# Tuning a minibinder against archaeal dihydropteroate synthase

The target is dihydropteroate synthase from Archaea.

Target sequence: MHRIFSRRRLSIIAIINLDPHSFYRPSIKKTLTQIIEAVKLYLNDGADIIDIGAVSTAPSKIYGDRPDVSEREELKKVESALKVVFDYFPNVIISVDTQRAQVAEKALSMGAQIINDVSGFKRDAKIAKVVAEFDAHCILMACRRSPGDCCTIDEVMKALTESTRIAVEAGVSEDKIAIDPGIGFGKDPRCDLHILRHLNALKVFRKPICISPSRKFFVGHVLGGVPPEKRLYGSLAAVAIAVYNGATIVRTHDVKETLEAAKIAHAIGNLKW

Starting binder sequence: SDEELRRRLERLKRRAERRGNPSLALLYAILLEFIDGGNSPFVKRFLRALADDDDDDDDDDDDDDDDR

Predicted complex (target, then binder):
């Protein structure tokens, strides 16, 4: 059985947002035609995985409060998207960004292979068992009390150890766990910079490291308060630093550009390509 | 037992500190806290996955009966 994630091979995850309240409007796909066109473009640009999320995790402190998305609404959006994506792209690797066990179960039953949970399995304890039952992969993001609330690499390590415990005790295979330190979730930008600076500390977990700096608030803040549309080059710099420090899974809105930046950083770090 | 597991983690933590690996030492410190929370089966499994051969025998040099 081949692993989707590697500690040595790069994986690019392309983001598709089904929630109209996501912070980066060009990533929002409102129609099934838009979803198909986006997946086709991202695969052509070199994405290895398509990540589909129906509930925005954008920080309310920065982007304002949003209407709650019910479980039923999330289920319907995810189900509709997956049906058309697998009809058009039967071999695509799909990750679903959800914190709800019922949504994860539906997605995995339809052929999704990865659950991306920004709560690190802490919001809904049943999700870990669902992932284990399907022998699926997961990306577990650092979460103490809320997603991405860690301010130091030490806090990240403690949060990820707890999420790994939840996963392993539920029966998730250790070789199917990737970890994510959780940057850009509305905390002080200096915390995000600290985590990126010390990212290589997470290598002690011997698990693939996922990072998602793409167009996030800390990038705009460092550049003088620029909006998400002007954060591309800063995001690519953050990607390069993260990959040099051991990230091999990069989640992005900008597949082609991110792949190029990640490839250069990977080549510098490994002296091969 | 939990006492043996704790002693092993403390040795591994000291070894990581001596070798200049503070991140690994911190991970061992976190795992020690997990024993206190009743998570010893997880800790044993996680520790074995990390480094089966990283047992810190240096702390036992004077107690080693196999001097031959």
């Amino acid at each position: 059985m081949h692993r989707i994630f590697s500690r040595r091979r790069l994986s690019i995850i392309a983001i598709i947002n089904l929630d109209p309240h996501s912070f980066y409007r060009p990533s929002i796909k409102k129609t099934l035609t838009q979803i198909i066109e986006a997946v086709k473009l991202y695969l052509n640009d070199g994405a290895d995985i398509i990540d589909i999320g129906a509930v925005s995790t954008a920080p309310s402190k920065i982007y304002g409060d949003r209407p709650d998305v019910s479980e039923r609404e999330e289920l319907k959006k995810v189900e509709s998207a997956l049906k058309v994506v697998f009809d058009y792209f039967p071999n695509v690797i799909i990750s679903v960004d959800t914190q709800r066990a019922q949504v994860a179960e539906k997605a995995l039953s339809m052929g999704a292979q990865i659950i991306n949970d920004v709560s690190g399995f802490k919001r809904d304890a049943k999700i870990a068992k669902v992932v284990a039952e399907f022998d699926a992969h997961c990306i577990l993001m650092a979460c103490r009390r809320s997603p991405g609330d860690c301010c130091t690499i030490d806090e990240v390590m403690k949060a990820l150890t707890e999420s790994t415990r939840i996963a392993v005790e539920a029966g998730v295979s250790e070789d199917k766990i990737a970890i994510d330190p959780g940057i850009g979730f509305g905390k002080d930008p200096r915390c995000d910079l600290h985590i990126l600076r010390h990212l290589n500390a997470l290598k002690v977990f011997r698990k693939p490291i996922c990072i998602s700096p793409s167009r996030k608030f800390f990038v705009g803040h460092v550049l003088g308060g620029v909006p998400p549309e002007k954060r591309l080059y800063g995001s690519l710099a953050a990607v390069a630093i993260a990959v040099y420090n051991g990230a091999t899974i990069v989640r992005t809105h900008d597949v082609k550009e991110t792949l190029e930046a990640a490839k250069i950083a990977h080549a510098i770090g490994n002296l091969k390509w | 037992s939990d006492e043996e597991l704790r002693r092993r983690l403390e040795r591994l933590k000291r070894r990581a500190e001596r070798r200049g690996n503070p991140s690994l030492a911190l991970l061992y410190a976190i795992l020690l806290e997990f024993i206190d929370g009743g998570n010893s089966p997880f800790v044993k499994r996680f520790l074995r996955a990390l480094a089966d051969d990283d047992d810190d025998d240096d702390d036992d040099d004077d107690d080693d009966d196999d001097d031959r």

All structures and binding outcomes here are a model's in silico predictions, not measurements.

## L26R+I30Y+E33D

Q: On binder helix 2, Leu26 touches target Asp154 and Met157, Ile30 rests against Met157, Lys158 and Thr161, and Glu33 forms a salt bridge with Lys158. What does L26R+I30Y+E33D do?

A: Predicted binding is greatly reduced, and the binder cannot be placed reliably. Added charge and bulk near target Met157, or a shorter reach toward Lys158, could each contribute.

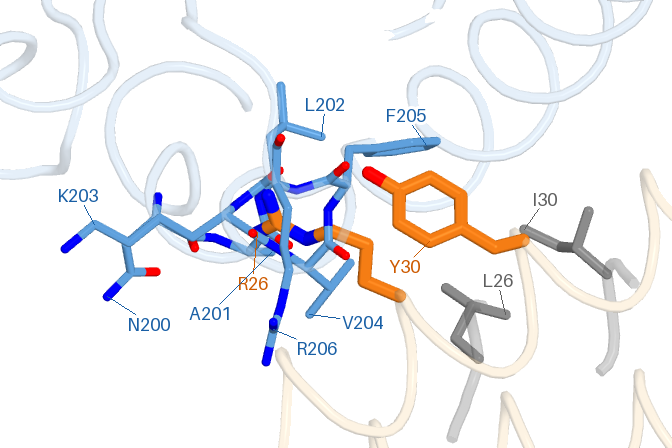
I30Y and L26R overlaid on the parent's pose near target Asn200 through Arg206, with old side chains gray, new ones orange and target residues blue. In every panel, a dashed line is a polar contact in that particular model; only those that persist from model to model count as bonds in the text.

## F34E+N39H+D53N

Q: Binder Phe34, on helix 2, contacts target Thr161, Glu162 and Arg165. On helix 3, Asn39 touches target Arg165, while Asp53 has no consistent partner. How does F34E+N39H+D53N fare?

A: This design outperforms the start in silico and becomes the parent sequence for further changes. Glu34 forms a salt bridge with target Arg165, His39 hydrogen-bonds to Glu169, and Asn53 to the Arg206 backbone. Better polar pairing probably helps, though no single change can take the credit.

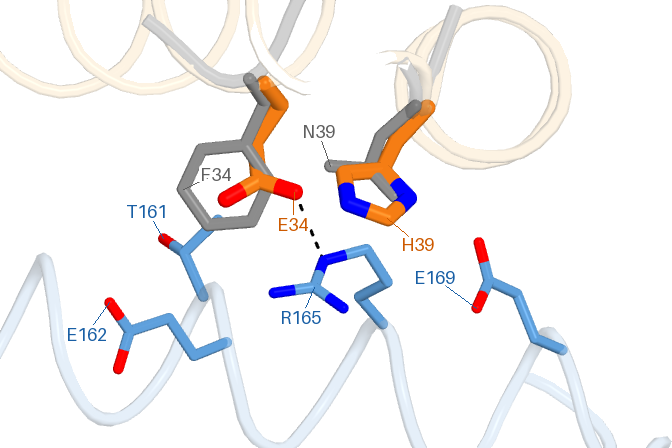
F34E and N39H with target Thr161, Glu162, Arg165 and Glu169.

## F42Q+L50D+D54E

Q: On binder helix 3, Phe42 covers target Thr161, Thr164, Arg165 and Val168, and Leu50 meets Phe205 and Arg206. The binder's loop residue Asp54 grazes target Arg7. What follows from F42Q+L50D+D54E?

A: Expected affinity is sharply reduced, and no dependable pose emerges. Making two hydrophobic contact residues polar is a plausible cause.

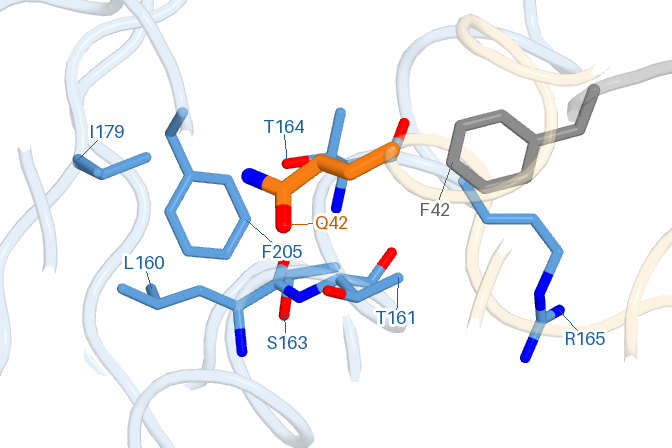
F42Q overlaid on the parent's pose near target Thr161, Thr164, Arg165 and Phe205.

## L24R

Q: Leu24, on binder helix 2, leans on target Val204. What happens with L24R?

A: Predicted binding is reduced. Arg24 sits close to target Arg206, suggesting repulsion between the positive charges. Binder Asn53 also loses its hydrogen bond to that arginine's backbone.

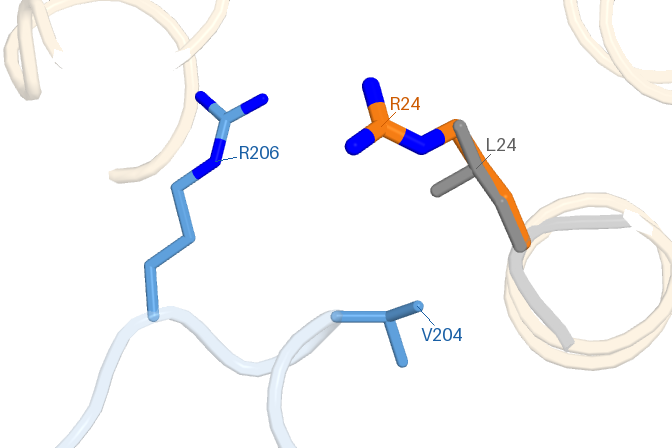
L24R with target Val204 and Arg206.

## F42V

Q: The ring of binder Phe42 lies across target Thr161, Thr164, Arg165 and Val168. How does F42V compare?

A: It underperforms the parent sequence by a wide margin in silico. Val42 reaches only target Arg165 and Glu169, and binder Glu34 loses touch with Thr161. Being hydrophobic is apparently not enough: valine seems too small to span this stretch of target helix.

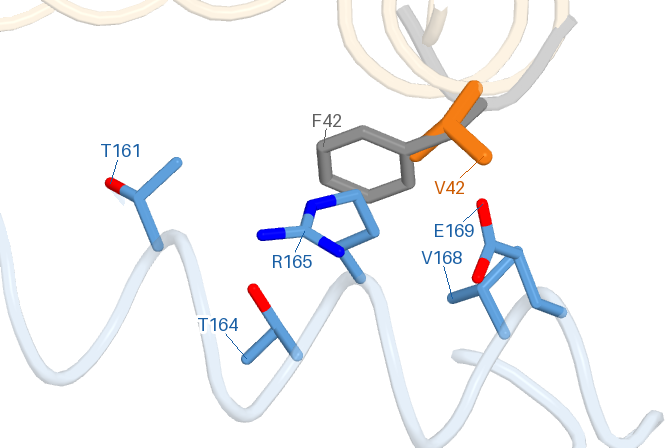
F42V with target Thr161, Thr164, Arg165, Val168 and Glu169.

## A49H

Q: Ala49, on binder helix 3, touches only target Glu174. What does A49H do?

A: The change is expected to enhance affinity, and it joins the parent sequence. His49 keeps the Glu174 contact, reaches target Arg206 and Lys207, and hydrogen-bonds to the backbone of Phe205 and Arg206. Loops often leave backbone groups free for a polar side chain to engage, and these bonds seem to outweigh the loss of binder Asn53's bond to the Arg206 backbone.

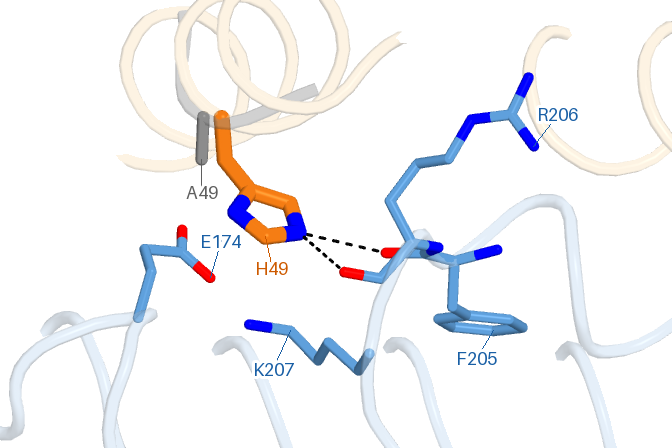
A49H with target Glu174, Phe205, Arg206 and Lys207.

## I30T

Q: Ile30, on binder helix 2, nestles against target Met157, Lys158 and Thr161. What is the effect of I30T?

A: The design underperforms in silico. Thr30 still touches target Lys158 and Thr161 but no longer meets Met157. Threonine branches like isoleucine but is smaller and more polar, so it probably suits the greasy methionine less well.

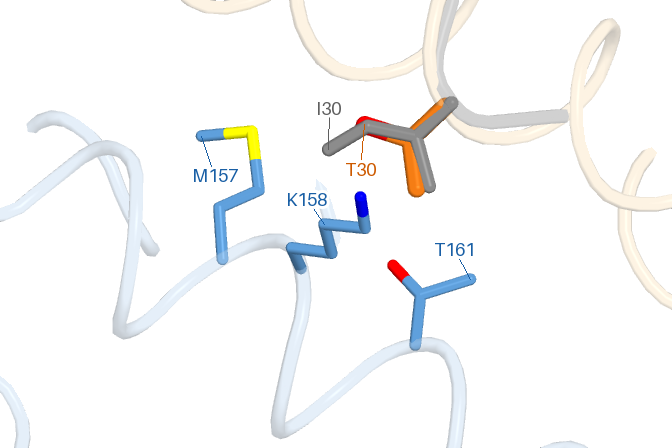
I30T with target Met157, Lys158 and Thr161.

## L27E+E34D+H39R

Q: On binder helix 2, Leu27 sits against target Val204 and Phe205, and Glu34 pairs with Arg165. Binder His39 hydrogen-bonds to target Glu169. How does L27E+E34D+H39R fare?

A: Predicted binding is much reduced, with no trustworthy placement of the binder. A carboxylate facing a hydrophobic patch is a likely cost, though the other changes may also upset the polar pairings.

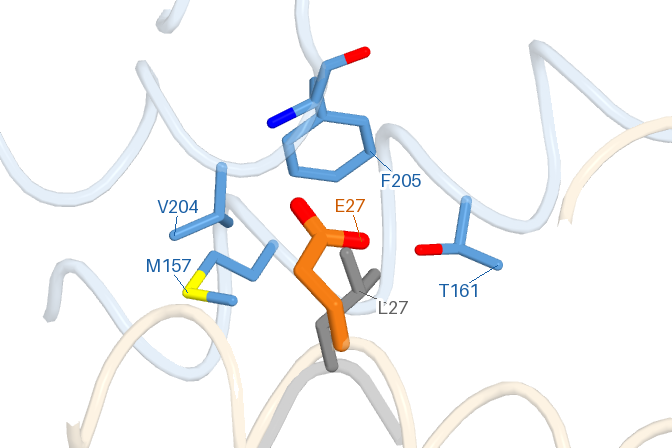
L27E overlaid on the parent's pose near target Met157, Thr161, Val204 and Phe205.

## S23V+F42H+D56W

Q: Ser23, on binder helix 2, touches target Ala201, and Phe42 spans the target helix from Thr161 to Val168. In the binder's loop, Asp56 brushes target Arg206. What comes of S23V+F42H+D56W?

A: These changes are expected to reduce affinity severely, and the model finds no convincing complex. Histidine may be too small and polar to replace Phe42, in keeping with the earlier designs, but its effect is not isolated here.

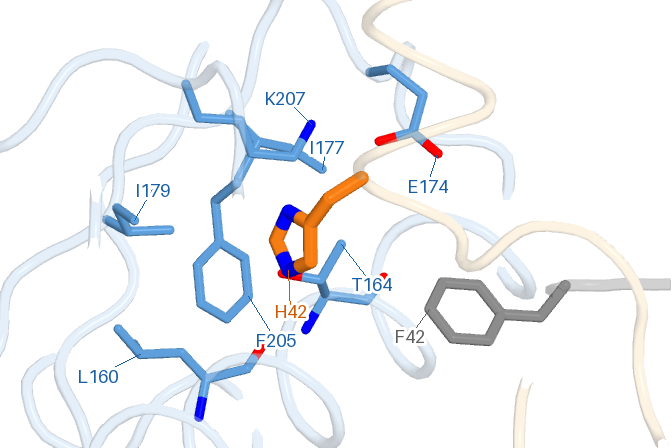
F42H overlaid on the parent's pose near target Leu160, Thr164, Glu174 and Phe205.

## D58M

Q: Asp58, in the binder's acidic tail, makes no lasting contact with the target. What does D58M do?

A: Predicted binding is essentially unchanged, and the parent sequence stays. Met58 finds no regular partner either. Binder Asp55 loses its salt bridge to target Arg7, which suggests that this pairing is dispensable.

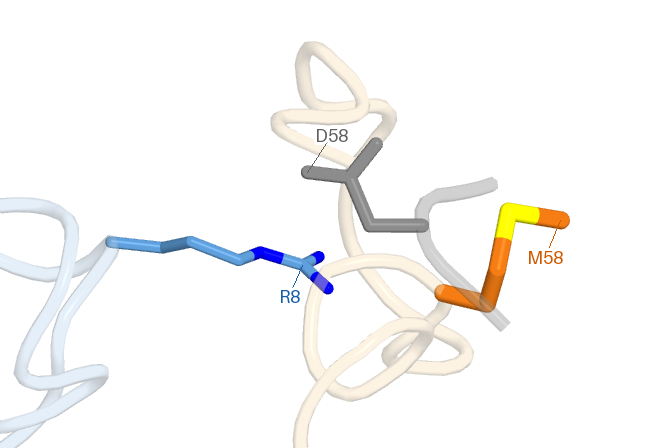
D58M near target Arg8, with the old binder overlaid on the new pose.

## L24Q+A29Q+D56P

Q: On binder helix 2, Leu24 contacts target Val204, while Ala29 has no stable partner. Binder Asp56 skims target Arg206. How does L24Q+A29Q+D56P compare?

A: It performs about level with the parent sequence in silico and is not kept. Gln24 still touches target Val204, while Gln29 and Pro56 make no persistent contact. Since neutral glutamine appears tolerated at position 24, arginine's problem was probably its charge.

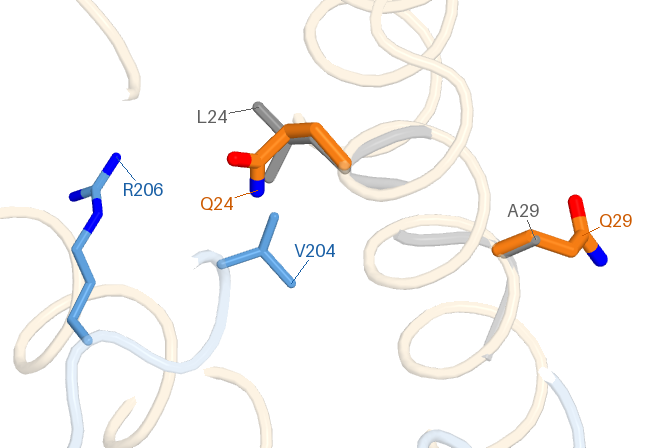
L24Q and A29Q with target Val204 and Arg206.

## S23A+D36S+H49A

Q: On binder helix 2, Ser23 meets target Ala201, and Asp36 has no regular contact. Binder His49 engages target Glu174 and Phe205 through Lys207. What happens with S23A+D36S+H49A?

A: Expected affinity is reduced. Ala23 keeps the Ala201 contact and Ser36 remains unengaged, but Ala49 reaches only target Glu174. Losing histidine's hydrogen bonds is the likeliest reason, given what A49H did alone.

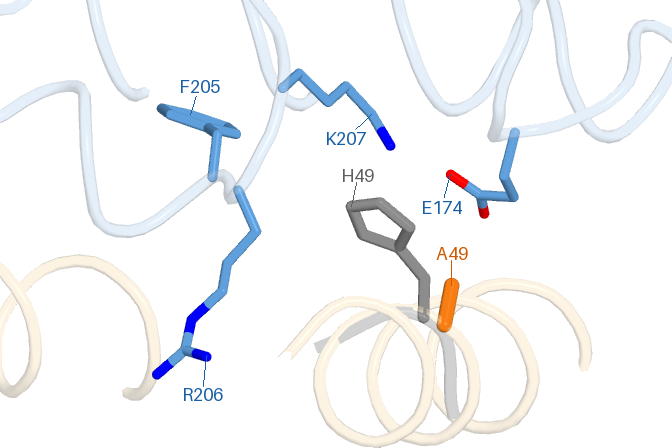
H49A with target Glu174, Phe205, Arg206 and Lys207.

## R45K+F46V+D55P

Q: On binder helix 3, Arg45 rests on target Val168, and Phe46 on Thr164 and Phe205. The binder's loop residue Asp55 forms salt bridges with target Arg7 and Arg8. What does R45K+F46V+D55P do?

A: In silico, it underperforms the parent sequence. Lys45 still meets target Val168, but Val46 merely grazes Glu174, and Pro55 trades the salt bridges for contact with Arg206. Binder Asn53 gains a hydrogen bond to target Arg7, while His49 loses touch with Lys207. The missing aromatic packing and charge pairing may both matter.

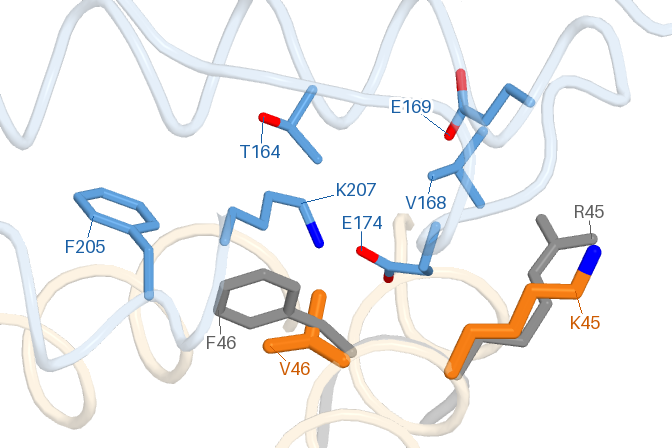
F46V and R45K with target Thr164, Val168, Glu174 and Phe205.

## R45Q+H49A+D56P

Q: Binder Arg45 touches target Val168, His49 bonds to the backbone of target Phe205 and Arg206, and Asp56 lightly contacts that arginine. How does R45Q+H49A+D56P fare?

A: Predicted binding is reduced. Gln45 retains target Val168, but Ala49 keeps only Glu174. In the binder's tail, Pro56 brushes target Arg7 and Arg8, Asp57 gains a salt bridge to Arg8, and Asp55 loses its bridge to Arg7. Removing His49 again seems the main cost.

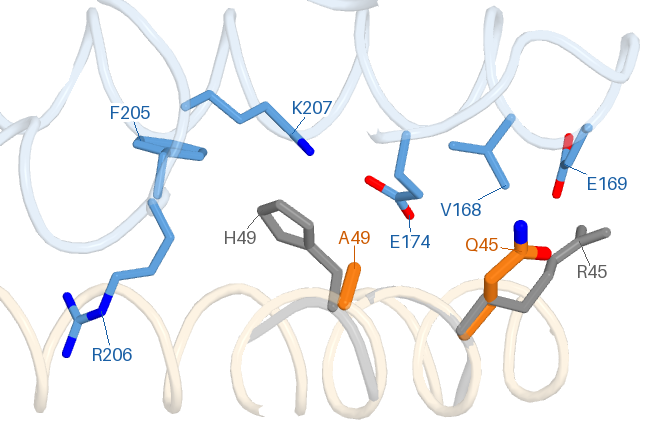
H49A and R45Q with target Val168, Glu174, Phe205, Arg206 and Lys207.

## F34E+N39H+A49H+D53N

The best design carries F34E+N39H+A49H+D53N. It far outperforms the start in silico, with a confidently predicted interface.

Final sequence: SDEELRRRLERLKRRAERRGNPSLALLYAILLEEIDGGHSPFVKRFLRHLADNDDDDDDDDDDDDDDR

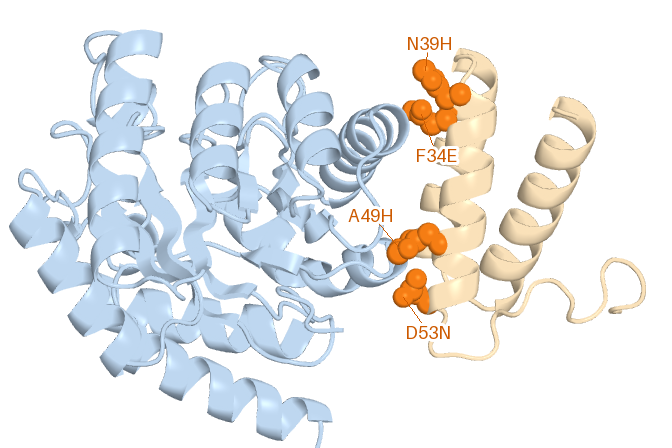
The whole final complex, with the target pale blue, the binder pale orange and side chains that differ from the start as orange spheres.

## What this target wants from a binder

The predictions favor a hydrophobic core on the binder's face: Leu27 against target Val204 and Phe205, Leu26 and Ile30 against Met157, and the large rings of Phe42 and Phe46 around Thr164. Single changes support Ile30 and Phe42, while the case for the others rests on combined changes.

Around that core, they favor matched polar groups. The clearest is binder His49, bonding to the backbone of target Phe205 and Arg206. Binder Glu34, His39 and Asn53 are favored as a set, facing target Arg165, Glu169 and Arg206 respectively.

Binder position 58 appears tolerant, as may positions 29 and 56. The predictions argue against shrinking the core side chains or making them polar, cutting His49 back to alanine, and placing a positive charge at position 24 beside target Arg206.